A phenylalanine on a helix, the only aromatic residue of the site, stands among alanines, leucines and a valine, with charged and polar side chains nearby. This patch belongs to the target, a bacterial glycoside hydrolase family protein, and the binder is a helical miniprotein of 66 residues. Every structure and every verdict on binding here comes from computation, and none has been checked by experiment.

Target sequence: MENIRRQLIRHEGLRLRPYKCSAGKITIGVGRNIEDRGITEAEAMVMLKNDIAGARADVDSLLDEFGIRKWELNQARLDALTNMAFNLGRKRLSGFKKMIAAIKDRNFDLAAAEMLNSKYARDVGQRAVELSNQLFSGKYQDQRG

Starting binder: MEKIFKLLRKFARSSSYYDFFASLLEYLFKRAKRNKKKAERLRRLANKVLRFFQRQLKKYLKKQKQ

The predicted pose of the binder on its target:
Amino acid sequence: MENIRRQLIRHEGLRLRPYKCSAGKITIGVGRNIEDRGITEAEAMVMLKNDIAGARADVDSLLDEFGIRKWELNQARLDALTNMAFNLGRKRLSGFKKMIAAIKDRNFDLAAAEMLNSKYARDVGQRAVELSNQLFSGKYQDQRG
Amino acid sequence: MEKIFKLLRKFARSSSYYDFFASLLEYLFKRAKRNKKKAERLRRLANKVLRFFQRQLKKYLKKQKQ
């Protein structure tokens, strides 16, 4: 396994951004023709795991910046913020100053209202309804719908 | 204000989120009543939240007809 892995990386290269192979197909990684083959579910789950970890690190950093300890939020509320960071990035999330200030005051009703009073909420619609309710209630939302 | 409560009843019959919506607006108007310095800001926020939910309701009803 290790020898064939090194050989393929040497022959195909390791490219972390999309490119066109010699046959003109959109390709990434170690010669993966994603145009025709795509990715597997297992590969998508690894990408998601890494992306969630990054988004959570952004939330932790933001909470620290504003003096909010993460254990003051339950997991559902932390995950509402993580979902926002996943969608927006740290920079745009840090711009929700009134929402974050309300969270610091443990005023989750106000925090939810401030999330809904945003361009983000207008852009994503029902996603923002679900996230604001999760932030408001401290409970994961029912997926039946 | 009365128009808001009439709309809440219509929305409540057509949406699983009516409890969240009603609770959030009730909180904002109660807080505006208790905090005179922030009253205008809180009323404006409540109106923006109401408008957001009105837009979501319109989108939902449009999809139901298609």

The starting binder, our first lead, docks through its second and third helices. Helix 2 sets Phe20 against that phenylalanine, target Phe136, and Leu24 and Leu28 against target Ala113. Helix 3 adds Leu45 and Val49 around the same alanine. Mutations are always in the binder, and each candidate is built from the current lead and compared with it.

The first candidate combines Arg41Trp and Leu45Trp and is predicted to weaken binding. In the lead, Arg41 forms a salt bridge with target Glu114, while Leu45 rests on target Ala113, Glu114 and Asn117. The mutant has no reliable docked position. Two bulky indoles may crowd this face of helix 3, but their effects cannot be separated.

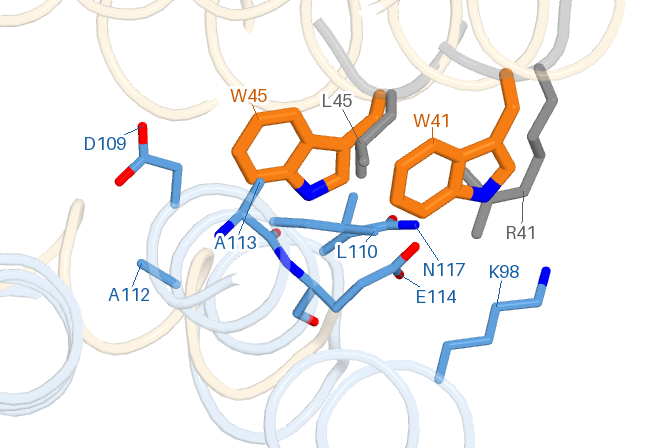
Arg41Trp and Leu45Trp are laid onto the earlier pose, with old side chains gray, new ones orange and target residues, including Lys98, Ala113 and Glu114, blue. Here and below, any dashes link polar atoms that lie close in one sampled model; some don't hold up in repeat predictions, and the text doesn't count them.

Ser15Asp with Tyr27Trp is inferior by the score. Ser15 lies in a loop without lasting target contact, whereas Tyr27, on helix 2, hydrogen-bonds to target Asn107 and touches Asp109 and Leu110. Losing the tyrosine hydroxyl could matter, but the new complex is too uncertain to tell.

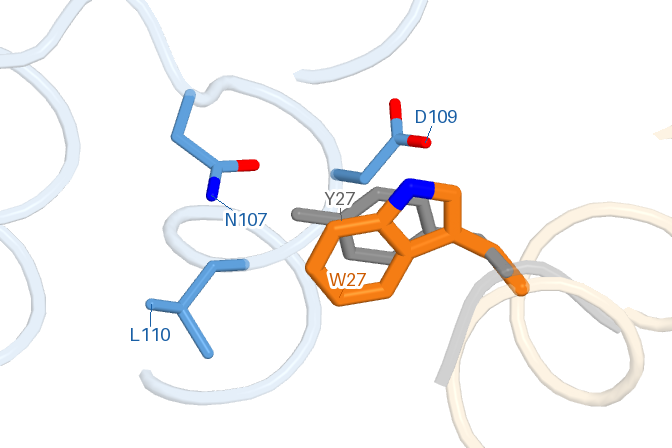
Tyr27Trp is shown beside target Asn107, Asp109 and Leu110.

Pairing Tyr17Ile with Leu28Tyr is expected to weaken binding. The original helix 2 residues lean on target Val129 and Ala113, respectively, and their replacements cannot be placed with confidence. A tyrosine may be too large for the space over the alanine.

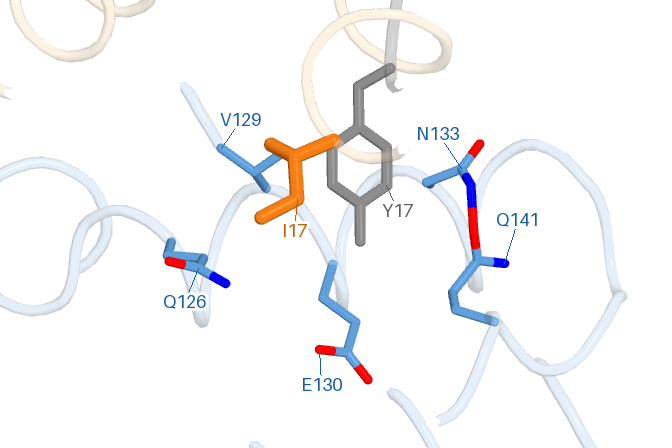
Tyr17Ile appears with target Gln126, Val129 and Asn133.

Arg44Lys leaves the score essentially level, and the current lead stays. Neither side chain at this helix 3 position holds on to the target, and the positive charge is preserved.

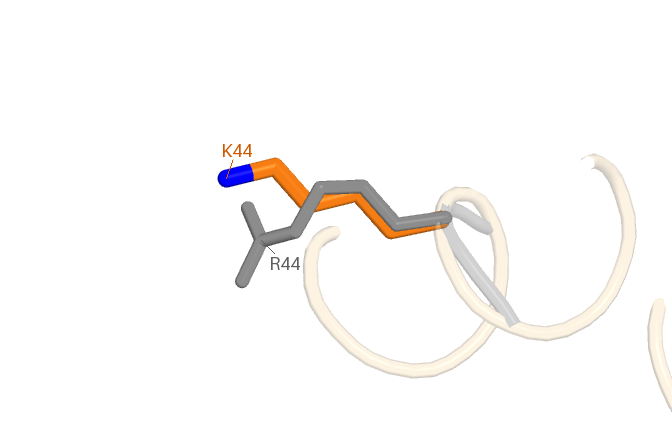
Arg44Lys is shown with no target residue near enough to draw.

With Ser23Trp, predicted binding weakens. The small serine on helix 2 sits against target Phe136, and the mutant finds no dependable pose. Aromatic rings often pair well, but a rigid indole perhaps cannot fit here.

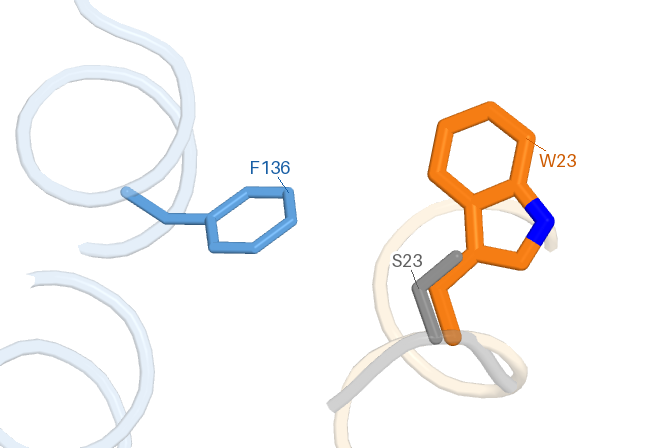
Ser23Trp is drawn next to target Phe136.

Tyr17Asp plus Phe52Glu is superior by the score and becomes the current lead. Asp17 keeps the contact with target Val129 and adds a hydrogen bond to Gln126 and a salt bridge to Arg144. On helix 3, Phe52 had covered target Leu116, Ala121 and Val129, but Glu52 only grazes the first two. Binder Val49 and Phe53 also leave Leu116, while Gln56 reaches Val129. The new polar bonds plausibly outweigh the lost packing, though neither mutation is tested alone.

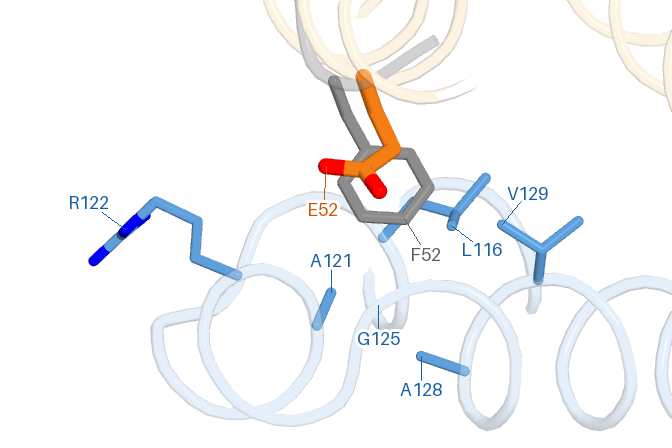
Phe52Glu is shown with target Leu116, Ala121, Arg122 and Val129.

Together, Ser23Arg and Arg41Tyr are predicted to strengthen binding greatly, and both are carried forward. Arg23 still lies against target Phe136, where its flexible chain may fit as tryptophan could not. Tyr41 trades the salt bridge with target Glu114 for a hydrogen bond, touches Leu110 and removes a positive charge from beside Lys98. Relief of that repulsion is a reasonable explanation, but the gain belongs to the pair.

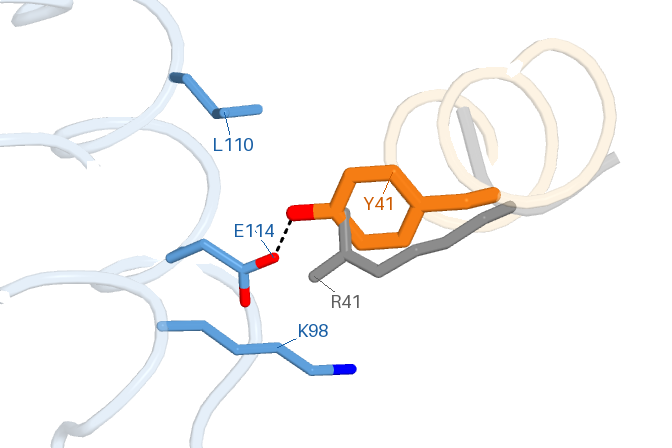
Arg41Tyr appears among target Lys98, Leu110 and Glu114.

The candidate carrying Asp17Val and Phe20Leu is far inferior by the score. Valine keeps target Val129 but cannot hydrogen-bond to Gln126 through its side chain. Phe20 spans target Ala112, Leu116, Ser132, Asn133 and Phe136, whereas leucine reaches only Asn133 and Phe136. Either loss could be costly.

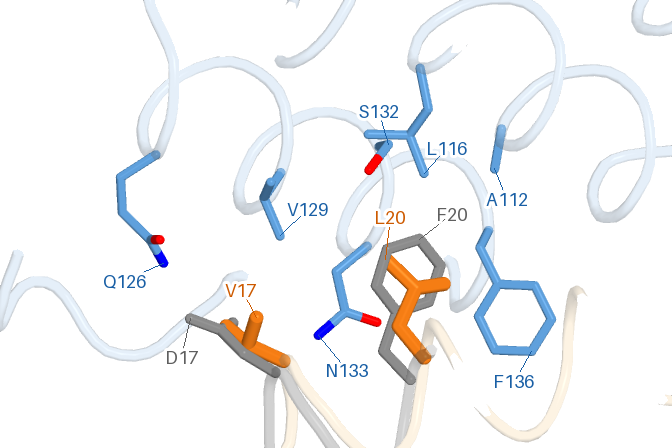
Asp17Val and Phe20Leu are shown with target Gln126, Val129, Asn133 and Phe136.

Phe21Asn sharply weakens predicted binding. The phenylalanine, on helix 2, presses on target Val129, while asparagine makes no stable contact. The binder shifts, parting its Phe20 from target Ala112, its Leu24 from Ala113 and its Tyr27 from Asn107. This suggests that the hydrophobic ring helps seat the whole helix.

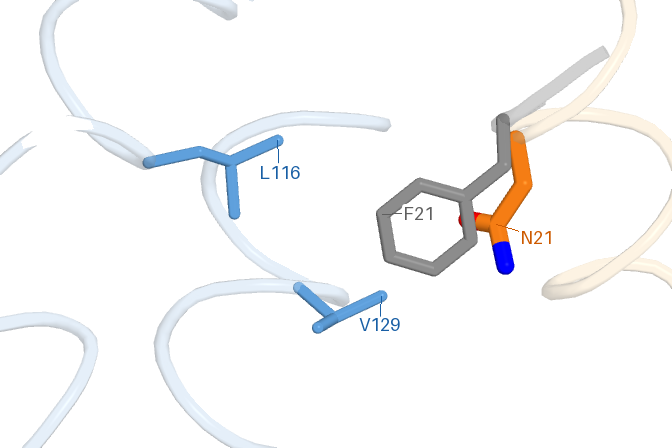
Phe21Asn is drawn beside target Leu116 and Val129.

Next come Phe20Val and Tyr27Gly, a pair inferior by the score. Val20 reaches only target Asn133, and Gly27 gives up Asn107 and Asp109, although binder Arg31 takes over the hydrogen bond to Asn107. Reduced packing probably contributes, and glycine may also loosen the helix.

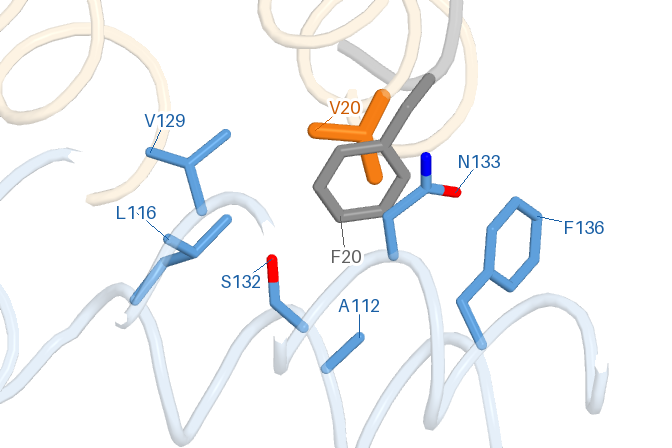
Phe20Val appears with target Leu116, Ser132, Asn133 and Phe136.

Combining Asp17Trp with Leu45Val is predicted to weaken binding substantially. Trp17 loses both the hydrogen bond to target Gln126 and the contact with Val129. The shorter Val45 retains target Ala113 but falls short of Glu114 and Asn117, so each helix surrenders contacts.

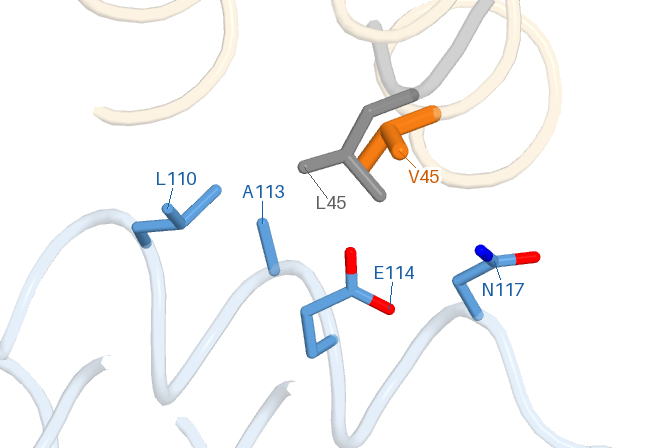
Leu45Val is shown near target Ala113, Glu114 and Asn117.

On its own, Tyr27Val is superior by the score and joins the current lead. Valine stays against target Asp109 while dropping the hydrogen bond to Asn107. Binder Arg31 now supplies that bond and forms a salt bridge with Asp109. Elsewhere, binder Phe20 exchanges target Ala112 for Val129, and binder Tyr41 leaves Leu110. A smaller side chain seems to make room for the arginine one turn away, while keeping packing that glycine lacked.

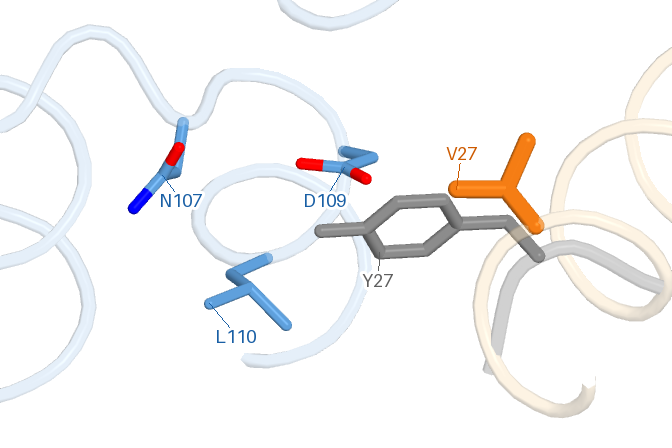
Tyr27Val is drawn with target Asn107, Asp109 and Leu110.

Modelled binding weakens severely with Leu45Arg. Leucine fits against target Ala113, Glu114 and Asn117, and the arginine mutant yields no trustworthy pose. Despite the nearby glutamate, this position appears to need a medium-sized nonpolar group.

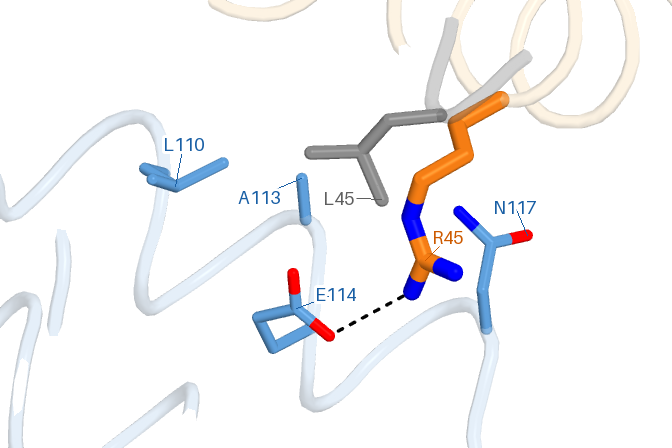
Leu45Arg appears beside target Leu110, Ala113, Glu114 and Asn117.

Leu24Tyr gives a candidate far inferior by the score. Leu24 nestles among target Asp109, Ala113 and Phe136, and with tyrosine the docking becomes uncertain. This central space probably cannot take a longer ring with a polar tip.

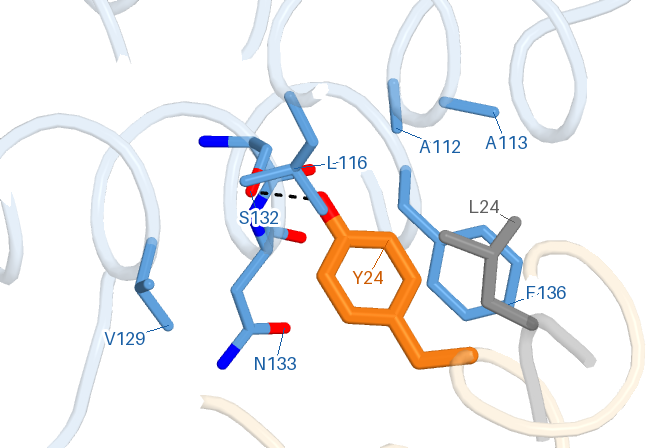
Leu24Tyr is shown among target Ala112, Ala113, Leu116 and Phe136.

Val27Trp and Gln56Phe are jointly expected to weaken binding. Trp27 adds target Asn107 and Leu110 to its contact with Asp109, and Phe56, on helix 3, touches target Gln126 as well as Val129. However, binder Arg31 loses its hydrogen bond, its salt bridge and its contact with Leu110. The extra packing may not repay displacing the arginine, though Phe56 could share the blame.

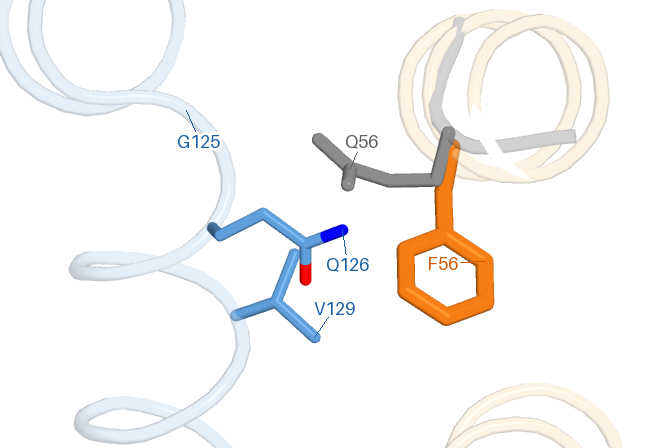
Gln56Phe is drawn near target Gly125, Gln126 and Val129.

By the score, Ser16Gly with Phe20Ile is inferior. Ser16, on helix 2, only brushes target Asn133 and Arg144, and glycine loses even that. Ile20 keeps target Asn133 and Phe136 but misses Leu116, Val129 and Ser132. Like leucine and valine, it seems unable to match the ring's reach.

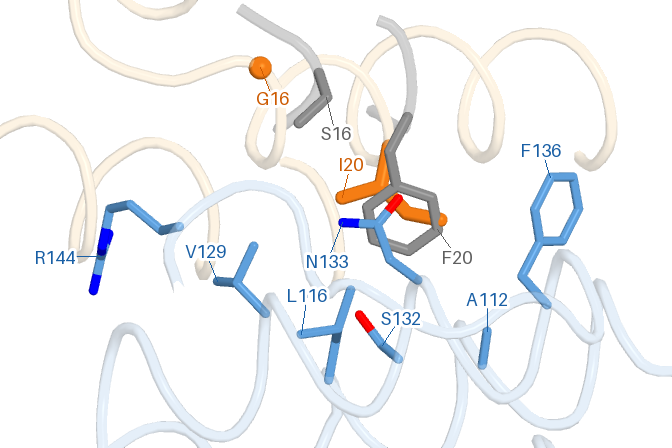
Ser16Gly and Phe20Ile appear with target Leu116, Asn133, Phe136 and Arg144.

The best design overall carries Tyr17Asp, Ser23Arg, Tyr27Val, Arg41Tyr and Phe52Glu. It is far superior to the start by the score, and its interface is predicted with confidence.

Final binder: MEKIFKLLRKFARSSSDYDFFARLLEVLFKRAKRNKKKAEYLRRLANKVLREFQRQLKKYLKKQKQ

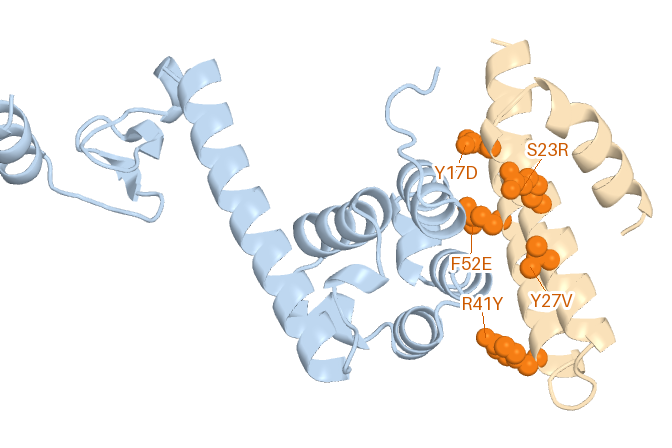
The final complex shows the target in pale blue and the binder in pale orange, with mutated side chains as orange spheres.

For this target, the predictions favor a closely fitted hydrophobic core. Binder Phe20 spreads from target Leu116 to Phe136, binder Phe21 covers Val129, and binder Leu24 and Leu45 flank Ala113, supported by Leu28 and Val49. Single mutations back the choices at 21, 24 and 45, while the case for Phe20 rests on consistent paired changes.

Around that core, they favor matched polar groups: aspartate at binder position 17 for target Gln126 and Arg144, and arginine at 31 for target Asn107 and Asp109, with a compact valine at 27 leaving it room. Arginine at 23 and a neutral tyrosine at 41, facing target Phe136 and Glu114, are favored as a pair. The changes to avoid are tryptophan at 23 or 27, tyrosine at 24, asparagine at 21, aliphatic substitutes at 20, and charge or a change of size at 45.